Editing a nanobody against a Herpetosiphon DUF2141 protein

The target is a DUF2141 domain-containing protein from Herpetosiphon, and the sequence used may cover just one domain. The site consists of beta strands and nearby loops, which offer both hydrophobic side chains and exposed backbone.

Target sequence: MLLMACGSGNSSTKPVQIRVHNATDRGIREVWLGSSGYTDSEPARNLAAGATSAYIGFETALPNYYQLNIAMDDGERYLGIADPNPMFGQDDLPPGNYQFEISLVNDEPVVTIVQQ

Starting nanobody: EVQLVESGGGLVQPGRSLTLSCAASGFISDGSIMGWYRQAPGKQRELVAAILRRSKVYADSVKGRFTISRDNAKNSIYLQMNSLRPEDTALYYCALPKGGPFVNLKDFKQYWGQGTQVTVSS

Folding the sequences together gives this model.
Amino acid sequence: MLLMACGSGNSSTKPVQIRVHNATDRGIREVWLGSSGYTDSEPARNLAAGATSAYIGFETALPNYYQLNIAMDDGERYLGIADPNPMFGQDDLPPGNYQFEISLVNDEPVVTIVQQ
Amino acid sequence: EVQLVESGGGLVQPGRSLTLSCAASGFISDGSIMGWYRQAPGKQRELVAAILRRSKVYADSVKGRFTISRDNAKNSIYLQMNSLRPEDTALYYCALPKGGPFVNLKDFKQYWGQGTQVTVSS
């Protein structure tokens, strides 16, 4: 059933909805997702340890939302890709709600994609 | 302990094609991302294309024109660049992030090649 999400027109207009969960013990200043570059309308911002962002909507035709630019509060910045794991394949995420969970292992980002 | 050597750059006219190659000389984990980054003078470094197992991503500016591929038997990745434009002019780097699918942008020494220059002009 389509949840109208009557409080947010932006979220209801795009088929892939992604939110970012900061699963690290540190602050994340911003997380940029996708191929549209690093615009203010796309980043998750100011995620304290354990915080989760609002959903950000994406089209299915641009699978580059796996490209992440992660800026930590301490000034480190990481660029890379999230692997959608074998359950999703390497194609676009099907329409739905997803959580990108960011953790640090040995001071390096690890991103896990969880369908909601 | 891994050395990355890029090759295949050059001077080409707009609309033409080039293939970049990156050979790794050490052990590469099969779970490691490999990718192509580029930096034009006065610009920030940007991801051009990356591959992790079967997953591929591309910068918007090159999607549909560039193709990344990986040959695990040769320990190599390639970037096929078609329909080249002057804005593709840059130093192209192959990268292998230490220990994971992400590169720390403050530490270029780790697992970066020396780069190969691509210049697109008439």

All structures and outcomes here are computed predictions, not laboratory measurements. Numbering is sequential along each chain and follows no antibody scheme.

In the starting model, the binder's CDR3 loop lies along a target strand. Binder Val103 and Leu105 pair with the backbone of target Leu79 and Arg77, and binder Phe102 sits among target Leu68, Ile70, Tyr78, Leu79, Gly80, Ile81, Pro109 and Val111. CDR1, CDR2 and the framework add further contacts. Each candidate carries script-chosen edits to the template, meaning the best binder so far, and is compared with it.

The first candidate changes Arg53 to Thr in CDR2, where the arginine has no consistent contact with the target. Predicted binding is about the same, and the template stays. The binder shifts position and Thr53 hydrogen-bonds to target Gln67, so a new hydrogen bond need not bring a net gain.

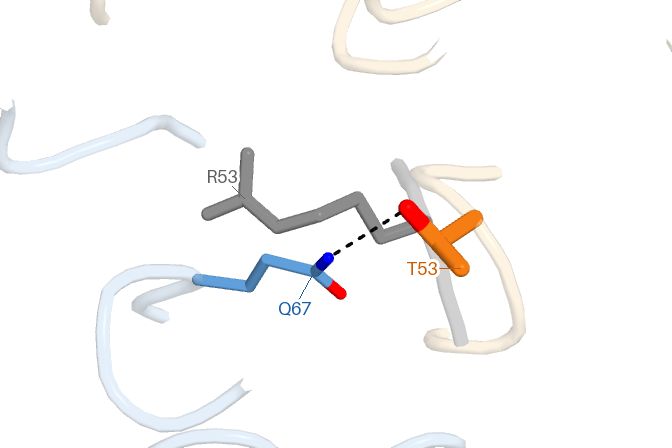
Arg53 to Thr near target Gln67, with the old binder laid onto the new pose, the old side chain gray, the new one orange and target residues blue. Dashes in these pictures mark polar contacts in a single prediction; the discussion ignores those that don't recur across predictions.

Next come Arg53 to Asn and Arg54 to Thr in CDR2, with Pro101 to Val in CDR3. Arg53 has no regular partner, Arg54 grazes target Gly89, and Pro101 brushes target Leu79, Gly80 and Ile81. The candidate ranks about level and is not kept. Val101 packs against target Ile81, while Asn53 and Thr54 make no lasting contact. Both arginines appear dispensable in this pose.

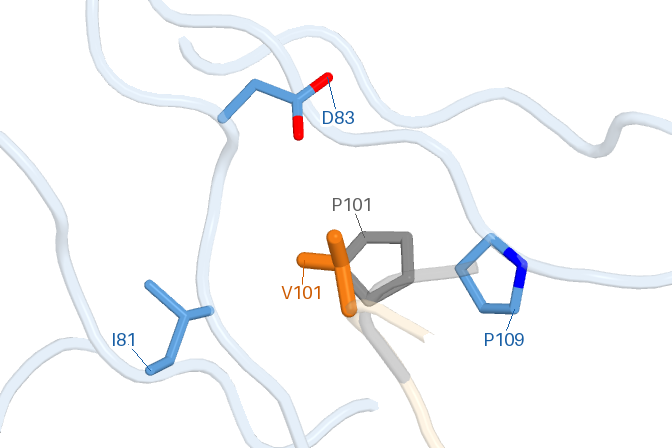
Pro101 to Val, with target Ile81, Asp83 and Pro109.

Leu52 to His replaces a CDR2 side chain that rests on target Ile81 and Asp83. Computed binding goes down, and the binder can no longer be placed reliably. Polar histidine is probably a poorer partner for the isoleucine than leucine is.

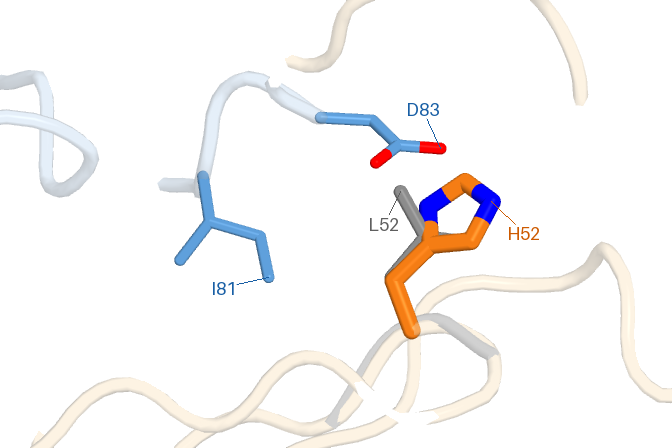
Leu52 to His, laid onto the template pose, with target Ile81 and Asp83.

Val57 to Ala shortens a CDR2 side chain lying against target Tyr66 and Ile81. This candidate ranks lower, and its pose is uncertain. A lone methyl group may cover too little of this hydrophobic surface.

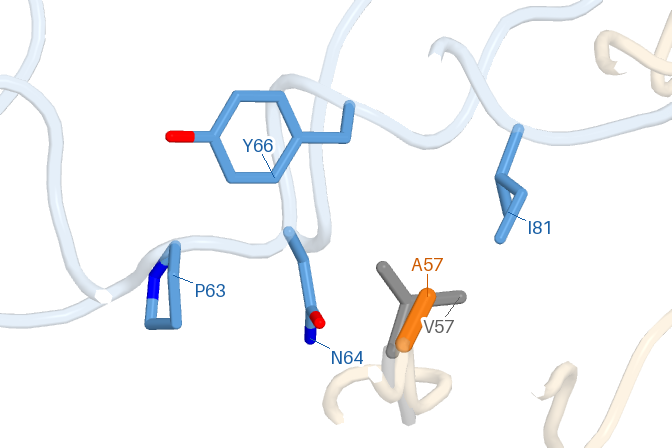
Val57 to Ala, laid onto the template pose, with target Tyr66 and Ile81.

Another candidate combines Ile51 to Arg and Arg53 to Tyr in CDR2 with Phe102 to His in CDR3. Of the old residues, only Phe102 steadily engages the target, in the pocket that includes Leu68, Ile70 and Val111. Predicted affinity decreases, and no dependable complex emerges. A polar ring in a greasy pocket is a plausible cause, though the CDR2 edits may contribute.

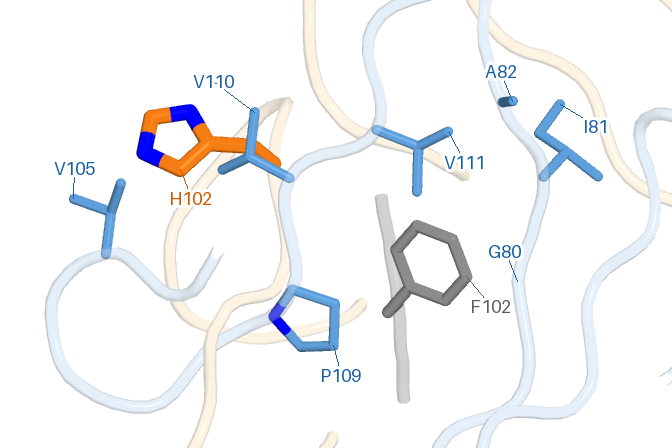
Phe102 to His, laid onto the template pose, with target Gly80, Ile81, Pro109 and Val111.

Ile33 to Asp in CDR1 comes with Arg54 to Leu and, in CDR3, Asn104 to Leu. Ile33 contacts target Ile81, Arg54 skims target Gly89, and Asn104 hydrogen-bonds to target Glu76 while leaning on Tyr78. Predicted binding is weaker, with no settled pose. Placing a charge beside a hydrophobic residue and removing a hydrogen-bonding amide could both be costly.

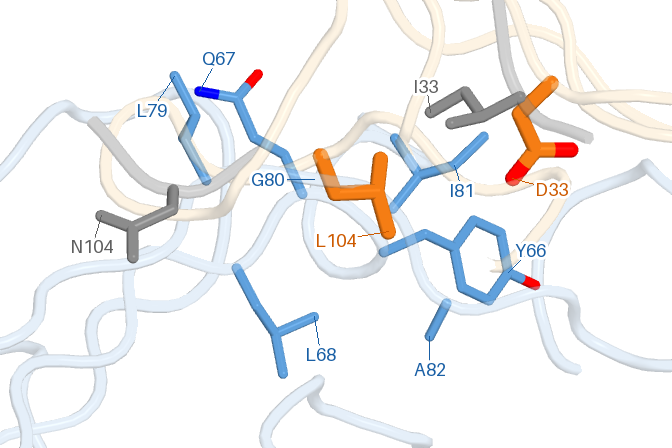
Asn104 to Leu and Ile33 to Asp, laid onto the template pose, with target Gln67, Leu79 and Ile81.

Val57 to Tyr enlarges the binder residue that meets target Tyr66 and Ile81. Computed binding is essentially unchanged, so the template is retained. The pose is uncertain, and contacts cannot explain the result. Taken with the alanine edit, it suggests that this position tolerates added bulk better than lost bulk.

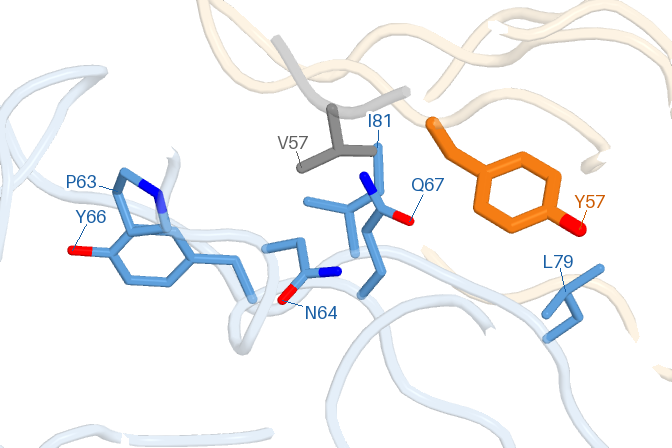
Val57 to Tyr, with target Tyr66, Gln67, Leu79 and Ile81.

Arg53 to Leu, Ser55 to Thr and Lys56 to Thr all fall in CDR2. Neither basic residue has a stable partner, and Ser55 only brushes target Pro84, Gly89 and Gln90. The candidate ranks higher and becomes the template. In a shifted pose, Leu53 packs against target Tyr65 and Gln67, Thr55 hydrogen-bonds to that glutamine, and binder Leu52 reaches target Leu79, while Thr56 stays unengaged. The gain probably reflects a better seating of CDR2, which cannot be credited to any one edit.

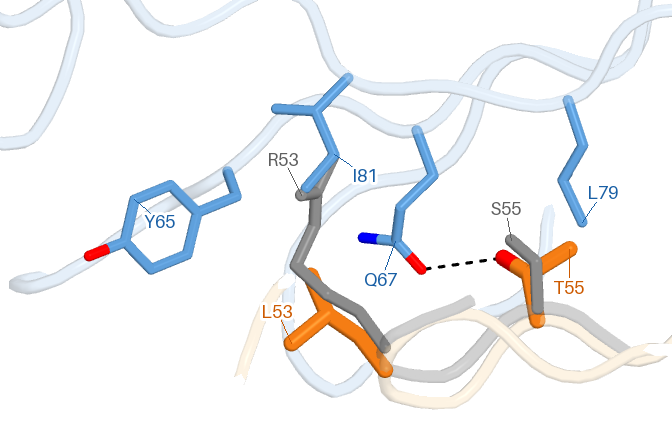
Ser55 to Thr and Arg53 to Leu, with the old binder laid onto the new pose, near target Tyr65, Gln67, Leu79 and Ile81.

Arg54 to Gln, Val57 to Trp and Asn104 to Ser follow. Arg54 now rests on target Gly37, Val57 lightly touches target Asn69, Arg77 and Leu79, and Asn104 still engages target Glu76 and Tyr78. Predicted affinity decreases sharply, and the binder's placement is unresolved. Serine may be too short to replace asparagine, and tryptophan may crowd the repositioned CDR2.

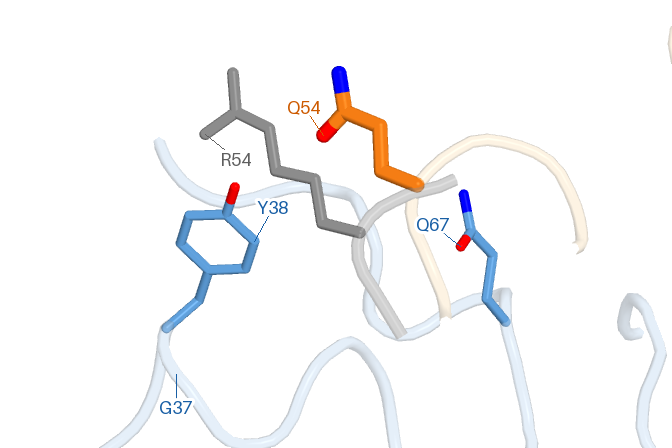
Arg54 to Gln, with target Gly37, Tyr38 and Gln67.

The next candidate carries Leu52 to Met, Thr55 to Pro and, in CDR3, Lys106 to Asn. Leu52 covers target Gln67, Leu79, Gly80 and Ile81, Thr55 bonds to Gln67, and Lys106 grazes target Gly75 and Glu76. Computed binding goes down. Met52 loses Ile81 and Pro55 loses the hydrogen bond, which proline has neither a hydroxyl nor a backbone NH to donate. These losses seem to outweigh new hydrogen bonds from Asn106 to target Glu76 and the Gly75 backbone, and new packing of binder Val103 on target Leu79.

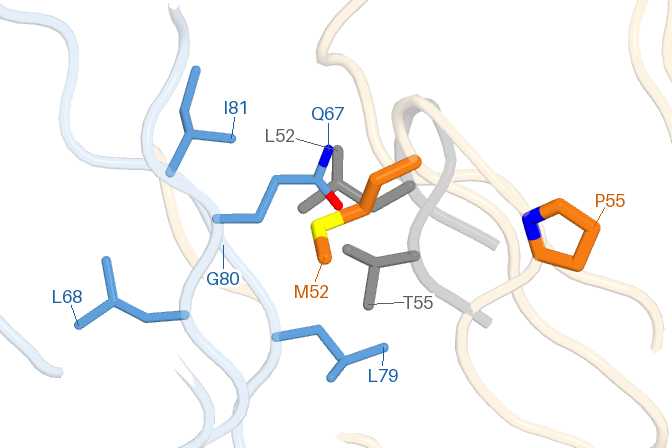
Leu52 to Met and Thr55 to Pro, with target Gln67, Leu79, Gly80 and Ile81.

Leu53 to Tyr, Arg54 to Lys and Asn104 to Trp alter the residues that meet, respectively, target Tyr65 and Gln67, target Gly37, and target Glu76 and Tyr78. The result ranks lower. The binder moves, Tyr53 keeps only Gln67, Lys54 makes glancing contacts, and binder Leu52 leaves Gln67. Trp104 lies against Glu76 and Tyr78 without the hydrogen bond, suggesting that larger rings do not make up for the fit they displace.

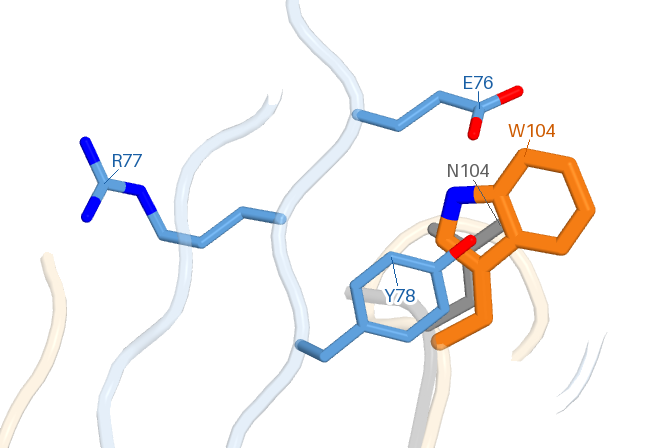
Asn104 to Trp, with target Glu76, Arg77 and Tyr78.

Ile33 to His is combined with Val103 to Met and Asn104 to Tyr. Ile33 now contacts target Leu79, Val103 pairs with that residue's backbone, and Asn104 holds target Glu76 and Tyr78. Predicted binding is much weaker, and no reliable pose is found. Methionine could in principle keep the backbone pairing, but two bulkier neighbors may disturb it, and histidine may suit Leu79 poorly.

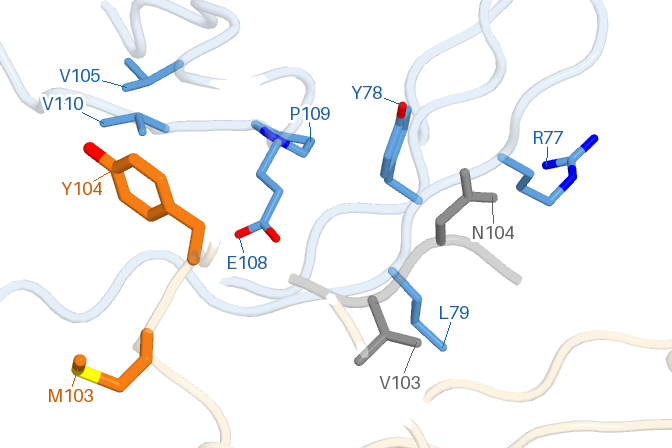
Asn104 to Tyr and Val103 to Met, laid onto the template pose, with target Arg77, Tyr78 and Leu79.

Pro101 to Gly removes a CDR3 ring that only skims target Leu79, Gly80 and Ile81. Predicted affinity increases, and the edit is carried forward. Gly101 itself just brushes Leu79, but the adjacent binder Phe102 regains packing against target Tyr78, a contact also seen in the starting model. Glycine's backbone freedom may help the phenylalanine settle, which would fit the lack of gain from the earlier candidate with valine here.

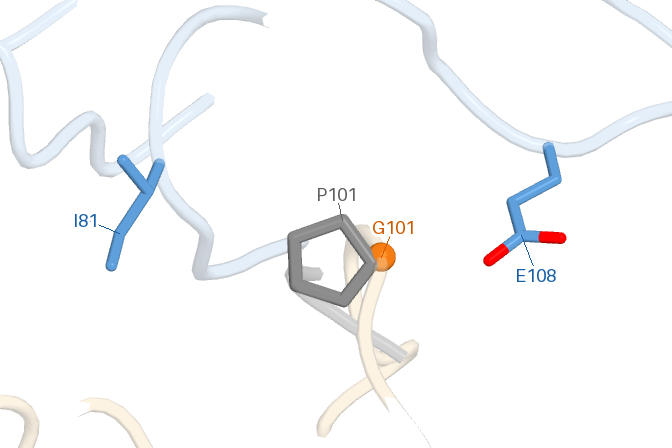
Pro101 to Gly, with target Ile81 and Glu108.

Ile33 to Thr, Phe102 to Tyr and Asn104 to His change the binder's contacts with target Leu79, the hydrophobic pocket, and target Glu76 and Tyr78, in that order. This candidate ranks far lower and has no well-defined pose. Burying a tyrosine hydroxyl in the pocket could be expensive, although that effect is not separated from the other edits.

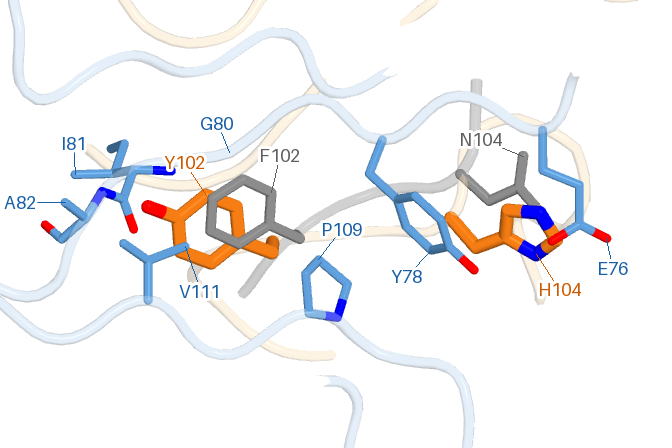
Phe102 to Tyr and Asn104 to His, with target Glu76, Tyr78, Pro109 and Val111.

Gly31 to Thr and Ile33 to Val in CDR1 accompany Arg54 to Asp. Gly31 grazes target Ile81, Ile33 rests on target Leu79, and the Arg54 backbone now hydrogen-bonds to target Gln67. Computed binding goes up, making this the template. Thr31 packs against target Tyr65 and Ile81, and Val33 keeps Leu79. Asp54 retains the Gln67 bond and adds one to the backbone of target Gly37, while binder Leu52 loses its Gln67 contact. The added packing and the added bond may both help.

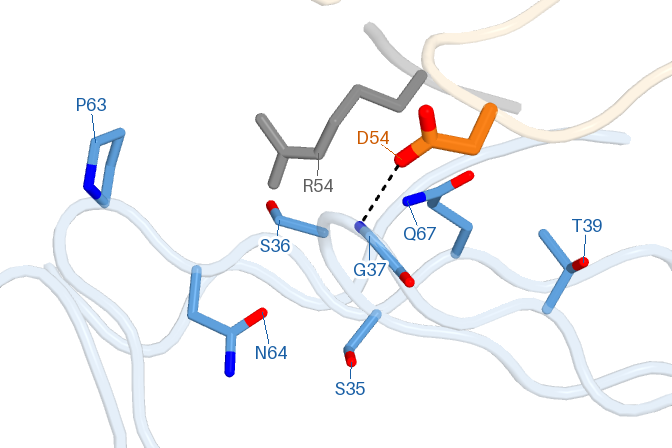
Arg54 to Asp, with target Ser35, Ser36, Gly37, Thr39 and Gln67.

A further candidate has Leu53 to Ile, Asn104 to Arg and, in CDR3, Lys109 to Met. Leu53 lies on target Tyr65 and Gln67, Asn104 meets target Glu76 and Tyr78, and Lys109 has no persistent contact. Predicted binding is weaker. Ile53 adds target Ile81 and Arg104 forms a salt bridge with Glu76, but binder Lys106 loses a hydrogen bond to the target Gly75 backbone, and Met109 stays unengaged. The long arginine may unsettle this end of CDR3, though the contacts explain the result only partly.

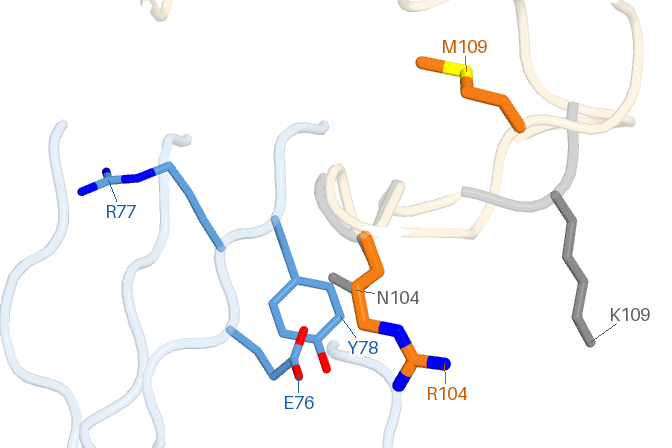
Asn104 to Arg and Lys109 to Met, with target Glu76, Arg77 and Tyr78.

Leu53 to Phe and Val57 to Thr are joined by Leu105 to Lys in CDR3. Leu53 contacts target Tyr65 and Gln67, Val57 rests on target Leu79, and Leu105 both packs against target Arg77 and pairs with its backbone. Computed binding goes down steeply, leaving the pose in doubt. Repulsion between lysine and Arg77 is one possible reason, and poorer CDR2 packing is another.

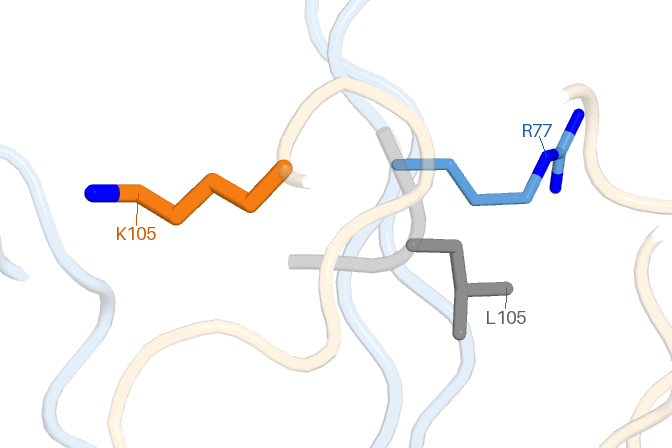
Leu105 to Lys, laid onto the template pose, with target Arg77.

Leu53 to Arg, Asp54 to Gly and Lys109 to Phe are made together. Leu53 covers target Tyr65 and Gln67, Asp54 bonds to target Gly37 and Gln67, and Lys109 lacks a regular partner. Predicted affinity decreases. Arg53 keeps only Gln67, Gly54 scarcely reaches it, and Phe109 finds no steady partner. Binder Thr55 gains packing on Gln67, but Thr31 leaves Tyr65. Uncovering that tyrosine and losing the hydrogen bonds at position 54 are the likely costs.

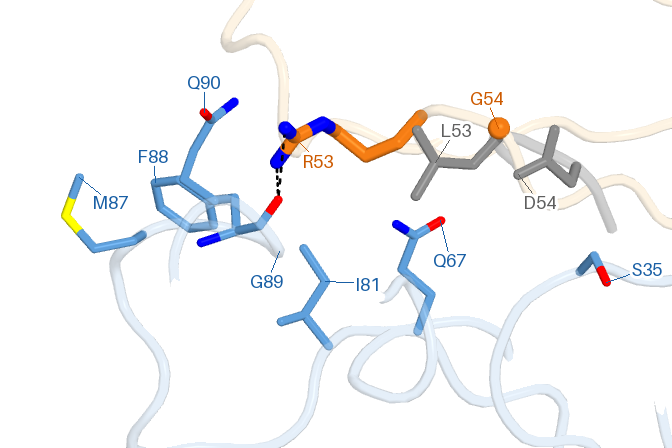
Leu53 to Arg and Asp54 to Gly, with target Ser35, Gln67 and Ile81.

The best design overall carries Gly31 to Thr, Ile33 to Val, Arg53 to Leu, Arg54 to Asp, Ser55 to Thr, Lys56 to Thr and Pro101 to Gly. It ranks far higher than the starting nanobody, and its interface is predicted with confidence.

Final nanobody: EVQLVESGGGLVQPGRSLTLSCAASGFISDTSVMGWYRQAPGKQRELVAAILLDTTVYADSVKGRFTISRDNAKNSIYLQMNSLRPEDTALYYCALPKGGGFVNLKDFKQYWGQGTQVTVSS

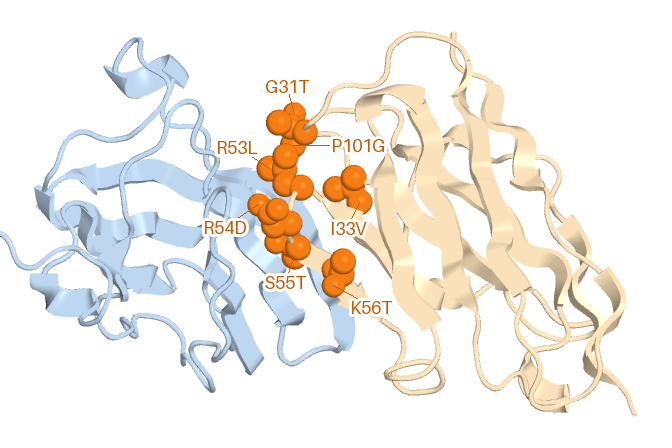
The final complex, with the target pale blue, the binder pale orange and side chains that differ from the start as orange spheres.

Against this target, the predictions favor a binder whose CDR3 pairs with the target backbone through Val103 and Leu105 and fills the hydrophobic pocket with Phe102. They favor a flexible glycine at 101, the only gain traced to a single edit, and a compact amide at 104 facing target Glu76, with binder Lys106 reaching target Gly75. Every candidate replacing Phe102 or Asn104 ranks lower, although each also carries other edits.

In CDR1 and CDR2, the predictions favor modestly sized packing residues at 31, 33, 52, 53 and 57, mostly aliphatic, over target Tyr65, Leu79 and Ile81. Short polar residues at 54 and 55 supply hydrogen bonds to target Gly37 and Gln67. Single edits to the starting binder argue against histidine at 52 and alanine at 57. Combined edits argue, less directly, against polar residues at 33, aromatic rings at 53, glycine at 54, proline at 55, polar rings at 102 and a positive charge at 105. In these models, new contacts tend to be a poor trade when they cost the interface its existing hydrogen bonds.